# A nanobody against a HicB-like antitoxin

The target was a bacterial protein containing a HicB-like antitoxin domain. Its binding site combined a strand surface, an adjoining loop and one face of a helix.

Target sequence: MKFSMGQRQETIYSYTVLFEPAEEGGYVVHVPSLPGCVTQGETFEEARAMAEDVIQLYIETLKDSGDDVPVERENIIVSRVATKIFA

Starting nanobody: QVQLQESGGGLVQPGGSLRLSCAASGSTISDLPVGWYRQDPGKGRELVALIAYFGLIEYAGSVKGRFTISRDNAKNTVYLEMSSLKPEDTAVYYCNAFRSRRDSDAGLFWGQGTQVTVSS

Predicted complex (target, then binder):
């Protein structure tokens, strides 16, 4: 899906998002490719909505300051690895 | 509106230590993610350490075990304790805070930076 904002050139940014459950309930949202781009939501649905909103805010802030917008590296793999610790 | 001021940089010999401070004014940063970044000339700012919600802490692999980030909410200040410094740690160090709530103070706020030079 391509976004359009009237006569402006549109760029779609895509980032991996991690949702970490918090002890207090809810989720902390991390965006590994955008340093310091962290938010939260009280439910998963709220955290998902916040993720898009804060990524947009983060990018807008960078562009307003004339800074480069980080591009997420291709081929990021998220996985779990188990190991044994002998007693 | 959050304003950040770094301090504590300087010239130090390899193996030395420095403590950087990121003092905030204008409003509190106690509930905000705050990070330390460093920048080589002509390159982007790279994350060094982050202290986030619920006390979550993240370090770049190159500094893990040598640097410690902490926060003192009473002083509205975040610190970066750097030890076992190497010449490759030479950079301008910036702190930032990210206020993700959309209101008049929303956004990513940077300090002006402090120079760290590790040289014999």
């Amino acid at each position: 899906m391509k976004f359009s904002m009237g006569q402006r050139q549109e760029t779609i940014y895509s980032y991996t998002v991690l949702f970490e459950p918090a002890e207090e309930g809810g989720y902390v949202v991390h965006v590994p490719s955008l340093p310091g781009c962290v938010t939260q939501g009280e439910t998963f649905e709220e955290a998902r909505a916040m993720a898009e909103d804060v990524i947009q805010l983060y990018i807008e802030t960078l562009k307003d300051s004339g800074d480069d917008v980080p591009v997420e590296r291709e081929n990021i793999i998220v996985s779990r690895v188990a190991t044994k610790i002998f007693a | 509106q959050v304003q950040l001021q770094e301090s504590g940089g300087g010239l130090v010999q390899p193996g030395g230590s420095l403590r950087l401070s990121c003092a905030a004014s204008g409003s509190t940063i106690s509930d905000l993610p705050v990070g330390w970044y460093r920048q080589d000339p002509g390159k982007g700012r790279e994350l060094v350490a982050l202290i986030a919600y619920f006390g979550l802490i993240e370090y770049a692999g190159s500094v893990k075990g040598r640097f410690t980030i902490s926060r003192d909410n009473a002083k509205n200040t975040v610190y970066l304790e750097m030890s076992s410094l190497k010449p490759e740690d030479t950079a301008v160090y910036y702190c930032n805070a990210f206020r993700s709530r959309r209101d008049s103070d929303a956004g990513l706020f940077w300090g002006q930076g402090t120079q760290v030079t590790v040289s014999s």

Every structure and every statement about binding here came from computation, not experiment. Residues are numbered sequentially along each chain, not by an antibody scheme, and belong to the nanobody unless assigned to the target.

Initially, CDR2 covered the target's strands around Val28 and Val38, while CDR3 lay against its helix from Asp53 to Thr61. Each design was made from the best so far, the baseline, and compared with it.

## The acidic edges and the aromatic contacts

The first design changed arginine 102 to glutamine in CDR3, and predicted binding stayed about the same. Arg102 had formed salt bridges with target Asp53 and Glu60. Glutamine could not be placed reliably, so why losing the charge was tolerated remained unclear. Arginine stayed.

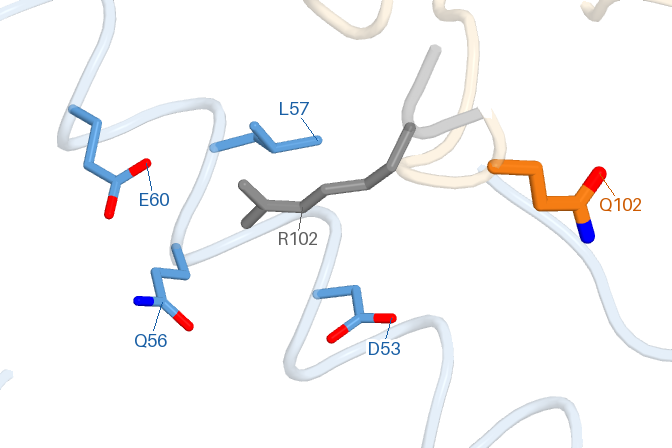
Arginine 102 to glutamine near target Asp53 and Glu60, with the old side chain gray, the new one orange and target residues blue. These views use one predicted model apiece and draw its polar contacts as dashes; some don't hold up in repeat predictions, and the text doesn't count them.

Changing phenylalanine 54 to arginine in CDR2 made little difference to predicted binding and was not kept. The ring had rested against target Ala22, Glu24 and Val28. Arginine might have traded packing for attraction to the glutamate, but its position was uncertain.

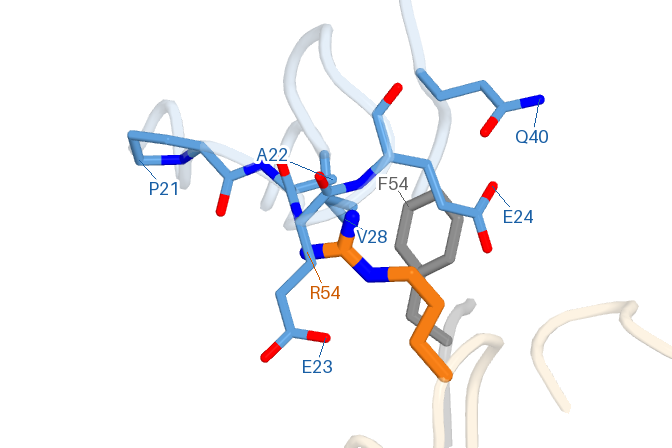
Phenylalanine 54 to arginine, overlaid on the earlier pose, near target Ala22, Glu24 and Val28.

Together, tyrosine 53 to phenylalanine in CDR2 and phenylalanine 98 to proline in CDR3 were predicted to impair binding. Tyr53 had covered the strands, and Phe98 had met target Cys37, Val54, Leu57 and Tyr58. No dependable pose emerged, though proline plausibly cost hydrophobic contact and constrained the backbone.

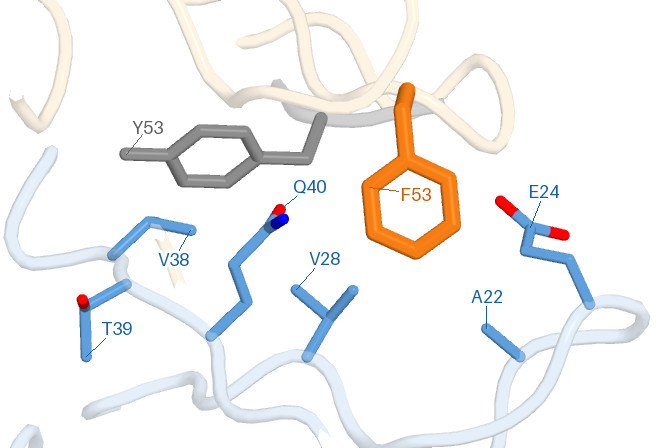
Tyrosine 53 to phenylalanine near target Val28, Val38, Thr39 and Gln40.

Isoleucine 29 to valine in CDR1, with tyrosine 53 to arginine, left predicted binding level and the baseline in place. Neither residue at 29 made steady contact. In a shifted pose, Arg53 made a backbone hydrogen bond to target Gln40. New bonds from Glu58 and Asn96 may have offset Tyr37's lost hold on the target loop.

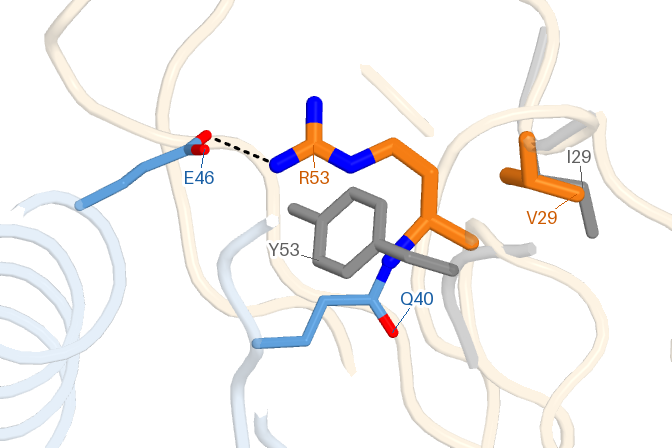
Tyrosine 53 to arginine and isoleucine 29 to valine, with the old binder overlaid on the new pose, near target Gln40 and Glu46.

## CDR3 along the helix

Phenylalanine 98 to glycine, paired with glycine 107 to tyrosine, was predicted to impair binding. Gly107 had only grazed target Leu57 and Thr61. The new arrangement was unresolved, but stripping the ring from 98 probably uncovered part of the helix's hydrophobic face.

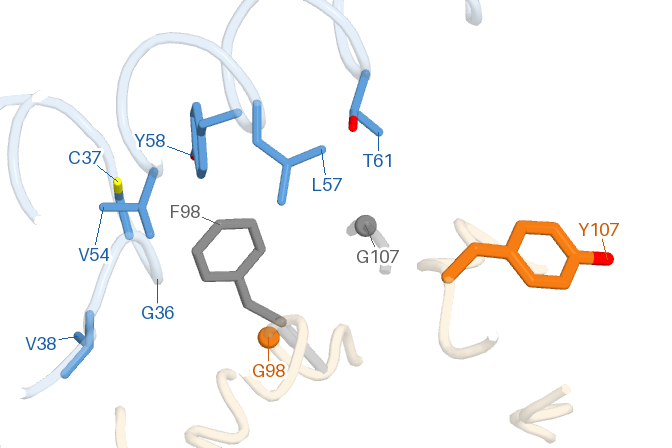
Phenylalanine 98 to glycine and glycine 107 to tyrosine, overlaid on the earlier pose, near target Val54, Leu57 and Tyr58.

Serine 100 to glutamine, paired with leucine 108 to methionine, was predicted to improve binding. The longer glutamine kept serine's hydrogen bond to target Thr39 and added bonds to target Asp53 and the Met50 backbone. Met108, like leucine, lay against target Tyr58 and Thr61. The added reach may have outweighed bonds lost by Tyr37 and Arg102, although neither edit was tested alone. Both entered the baseline.

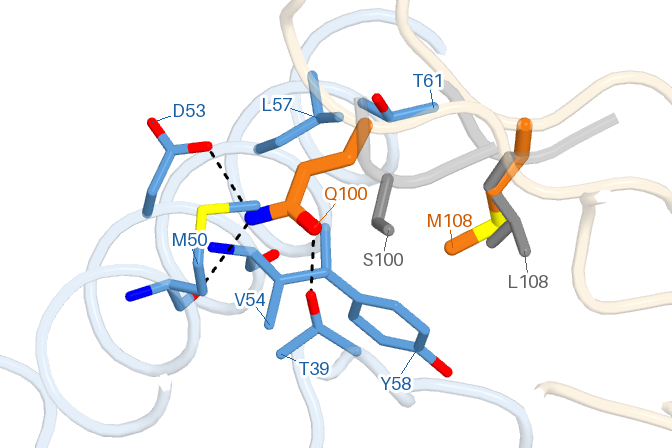
Serine 100 to glutamine and leucine 108 to methionine near target Thr39, Met50, Asp53 and Tyr58.

The next design combined proline 33 to glycine in CDR1 with glycine 107 to lysine and was predicted to impair binding severely. Pro33 had leaned on target Val38, while Gly107 had skimmed target Leu57. Without a reliable pose, a looser CDR1 and a crowded CDR3 both remained possible causes.

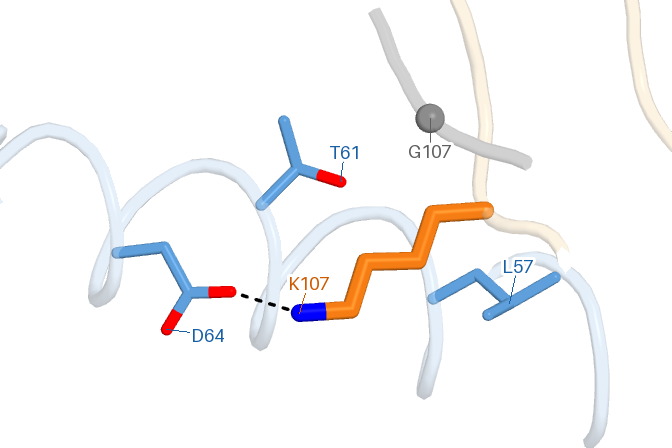
Glycine 107 to lysine near target Leu57, Thr61 and Asp64.

Changing glutamine 100 to leucine and arginine 101 to lysine impaired predicted binding. Leucine touched the same target residues as glutamine but lacked its hydrogen bonds. In this baseline Arg101 had formed salt bridges with target Asp53 and Glu60, whereas lysine made no lasting contact despite its charge. Either loss could have mattered.

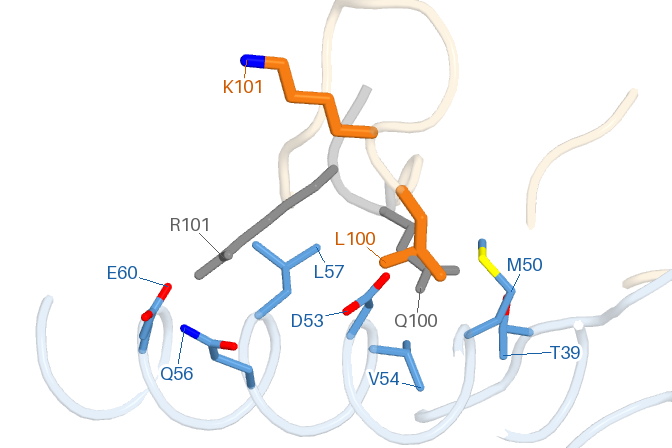
Glutamine 100 to leucine and arginine 101 to lysine near target Thr39, Asp53 and Glu60.

Phenylalanine 98 to glutamate, with alanine 106 to tryptophan, was predicted to impair binding. Ala106 had only brushed target Leu57. Neither replacement could be located with confidence, but a carboxylate seemed ill suited to the hydrophobic patch under Phe98.

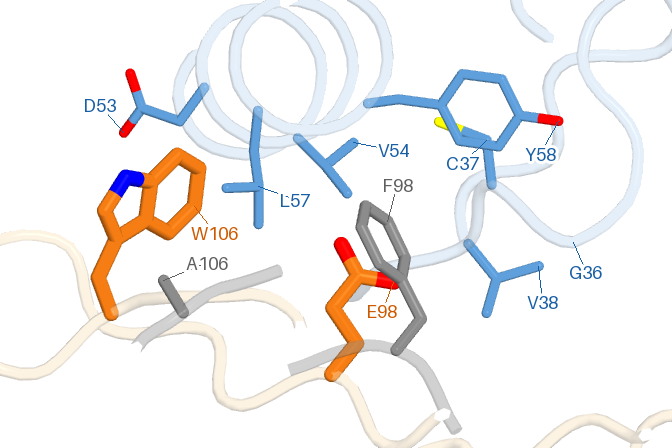
Phenylalanine 98 to glutamate and alanine 106 to tryptophan near target Val54, Leu57 and Tyr58.

For glutamate 58 to asparagine in CDR2 plus glutamine 100 to valine, the prediction was greatly impaired binding. Glu58 had hydrogen-bonded to target His30, and Gln100 had linked strand and helix. The new pose was uncertain, but valine's side chain could not have supplied those polar links.

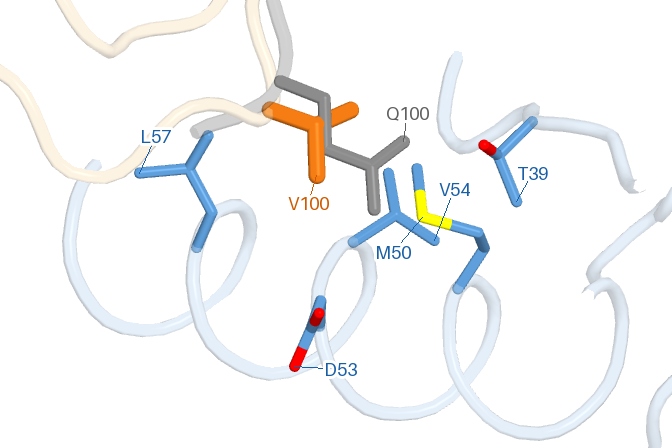
Glutamine 100 to valine near target Thr39, Met50 and Asp53.

## CDR2 across the strands

Tyrosine 53 to phenylalanine, now alone, was predicted to improve binding and was carried forward. The ring kept its contacts with target Val38, Thr39 and Gln40 and added Val28, perhaps fitting the valines better without its hydroxyl. Gln100 exchanged its bonds to the helix for one to the target's Val38 backbone. This pointed to proline 98 as the earlier liability, albeit on a different baseline.

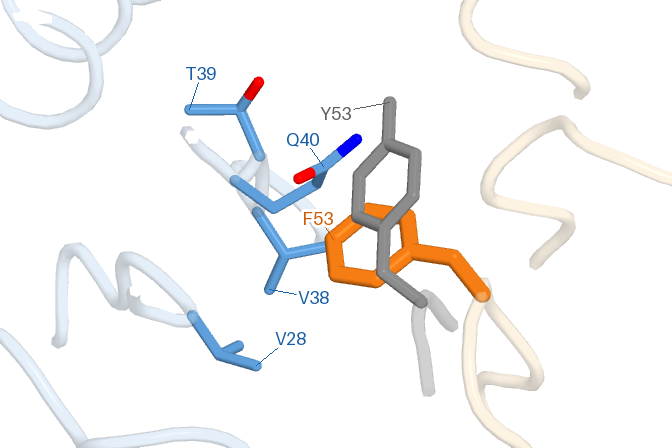
Tyrosine 53 to phenylalanine near target Val28, Val38, Thr39 and Gln40.

Leucine 56 to arginine, with methionine 108 back to leucine, impaired predicted binding. Leu56 had touched target His30 and Val38; arginine instead met target Val28 and formed a salt bridge with its neighbor Glu20. Leu108 kept the helix contacts and added target Leu62. Phe53 lost target Val28, so disturbed strand packing may have outweighed these gains.

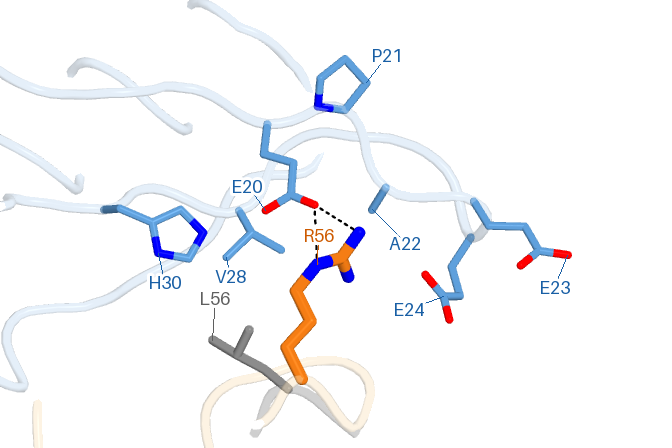
Leucine 56 to arginine near target Glu20, Val28 and His30.

A design carrying phenylalanine 53 to methionine and phenylalanine 98 to leucine was predicted to impair binding. Met53 no longer reached target Val28, and Leu98 retained only target Val54, suggesting thinner packing on both strands and helix.

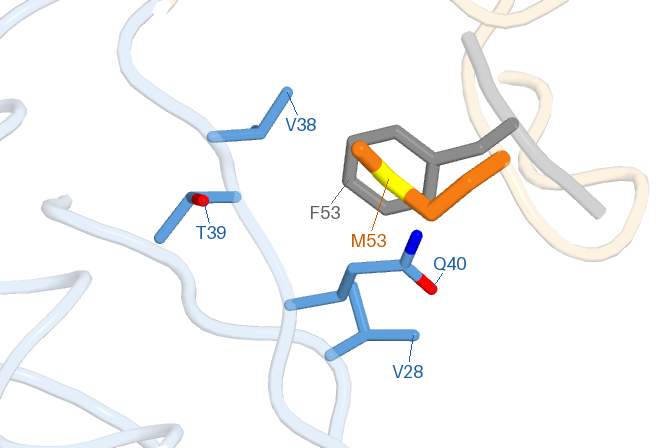
Phenylalanine 53 to methionine near target Val28, Val38 and Gln40.

Proline 33 to threonine and leucine 56 to tyrosine together improved predicted binding, and both joined the baseline. Thr33 touched target Val38 more lightly than proline had, while Tyr56 kept target His30 and traded Val38 for Val28. Phe53 withdrew from the target's valines as Phe54 moved onto target Val38 and Thr39. The benefit may have come from this rearrangement of rings, but neither edit could be credited alone.

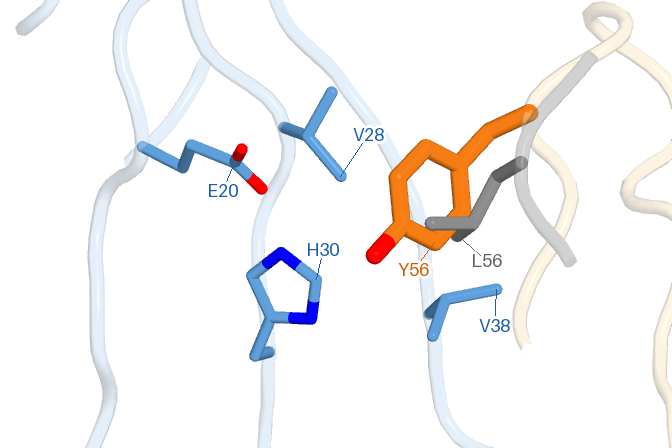
Leucine 56 to tyrosine near target Val28, His30 and Val38.

## Where strand and helix meet

Glutamate 58 to tyrosine, with glutamine 100 to serine, was predicted to impair binding. Glu58 had by now only grazed the strands, and tyrosine found no steady partner. Serine lost glutamine's hydrogen bonds to target Thr39 and the Val38 backbone, which seemed the likelier cost.

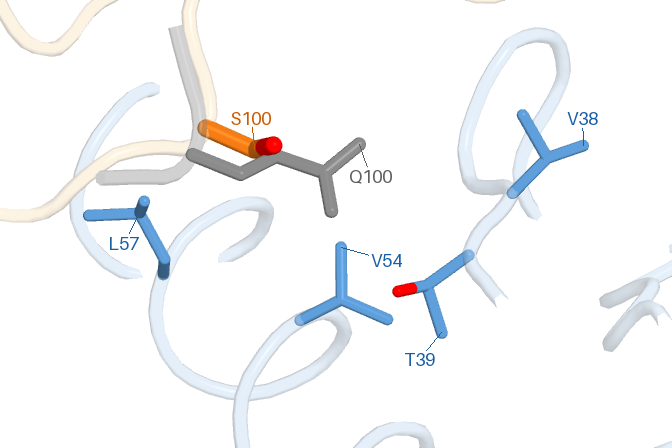
Glutamine 100 to serine near target Val38, Thr39 and Val54.

Changing leucine 50 to phenylalanine in CDR2 and phenylalanine 98 to methionine sharply impaired predicted binding. Phe50 contacted target Gly36 and Val38 as leucine had. Met98 kept target Tyr58 but lost Val54 and Leu57, a plausible penalty, although the contacts did not fully explain its size.

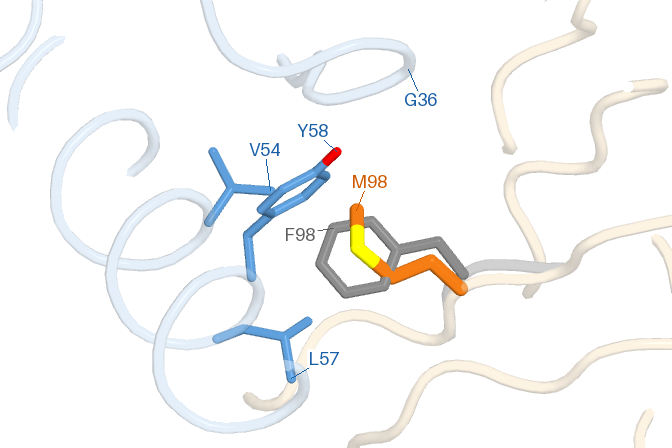
Phenylalanine 98 to methionine near target Val54, Leu57 and Tyr58.

Threonine 33 to leucine plus glutamine 100 to serine was predicted to impair binding greatly. No trustworthy pose resulted. Serine probably gave up the strand hydrogen bonds again, and leucine may have crowded target Gly36 and Val38, which threonine had only brushed.

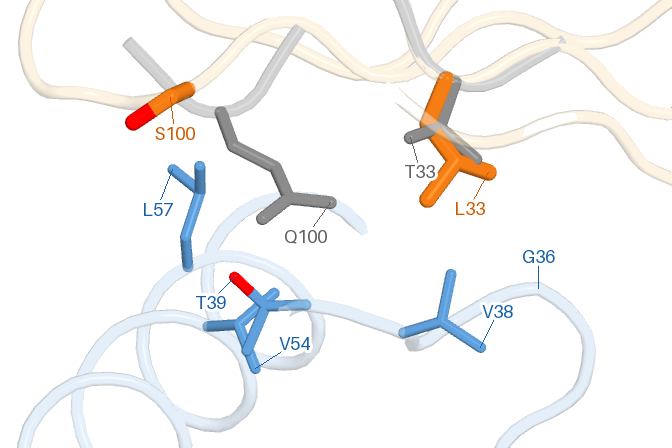
Glutamine 100 to serine and threonine 33 to leucine, overlaid on the earlier pose, near target Gly36, Val38 and Thr39.

With phenylalanine 53 to tryptophan and phenylalanine 98 to leucine, predicted binding was essentially unchanged, and the baseline stood. Phe53 had only skimmed target Thr39, whereas tryptophan settled against target Gln40. That may have compensated for Leu98, which held only target Leu57.

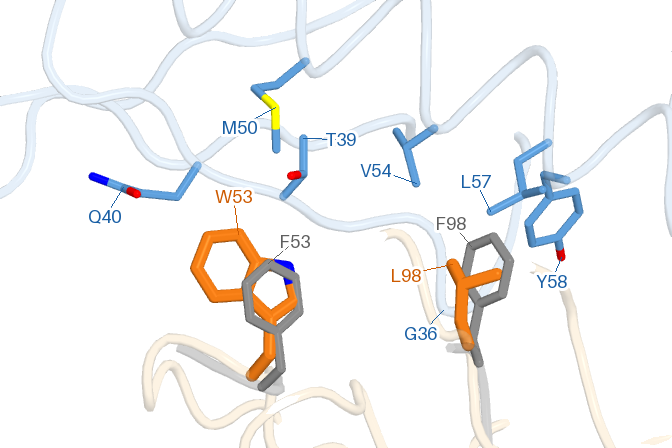
Phenylalanine 98 to leucine and phenylalanine 53 to tryptophan near target Gln40, Val54 and Leu57.

## The whole interface

The best design carried Thr33, Phe53, Tyr56, Gln100 and Met108. It had a confidently modelled interface and was predicted to bind far better than the start.

Final nanobody: QVQLQESGGGLVQPGGSLRLSCAASGSTISDLTVGWYRQDPGKGRELVALIAFFGYIEYAGSVKGRFTISRDNAKNTVYLEMSSLKPEDTAVYYCNAFRQRRDSDAGMFWGQGTQVTVSS

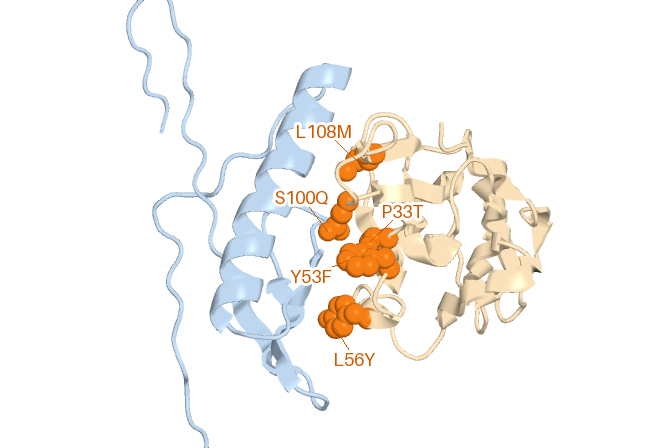
The final complex, with the target pale blue, the binder pale orange and side chains that differ from the start as orange spheres.

On the target's strands, the predictions favored aromatic and hydrophobic cover, supplied by Phe54, Tyr56 and Leu50. Position 53 favored phenylalanine over tyrosine but ended up peripheral. Along the helix, they favored a broad hydrophobic ring at 98 against target Val54, Leu57 and Tyr58, with Ala106 and Met108 extending the packing. Between the two surfaces, they favored a long polar side chain at 100, where glutamine bonded to target Thr39 and the Val38 backbone.

Salt bridges were less dependable: Arg102 paired with target Asp53 and Glu60 yet was replaceable in the starting design, and the design that added a bridge at 56 fared worse. Although the evidence came from paired edits, the predictions argued against short or nonpolar residues at 100, bulky ones at 107, and giving up the ring at 98, a loss tolerated only for leucine alongside Trp53.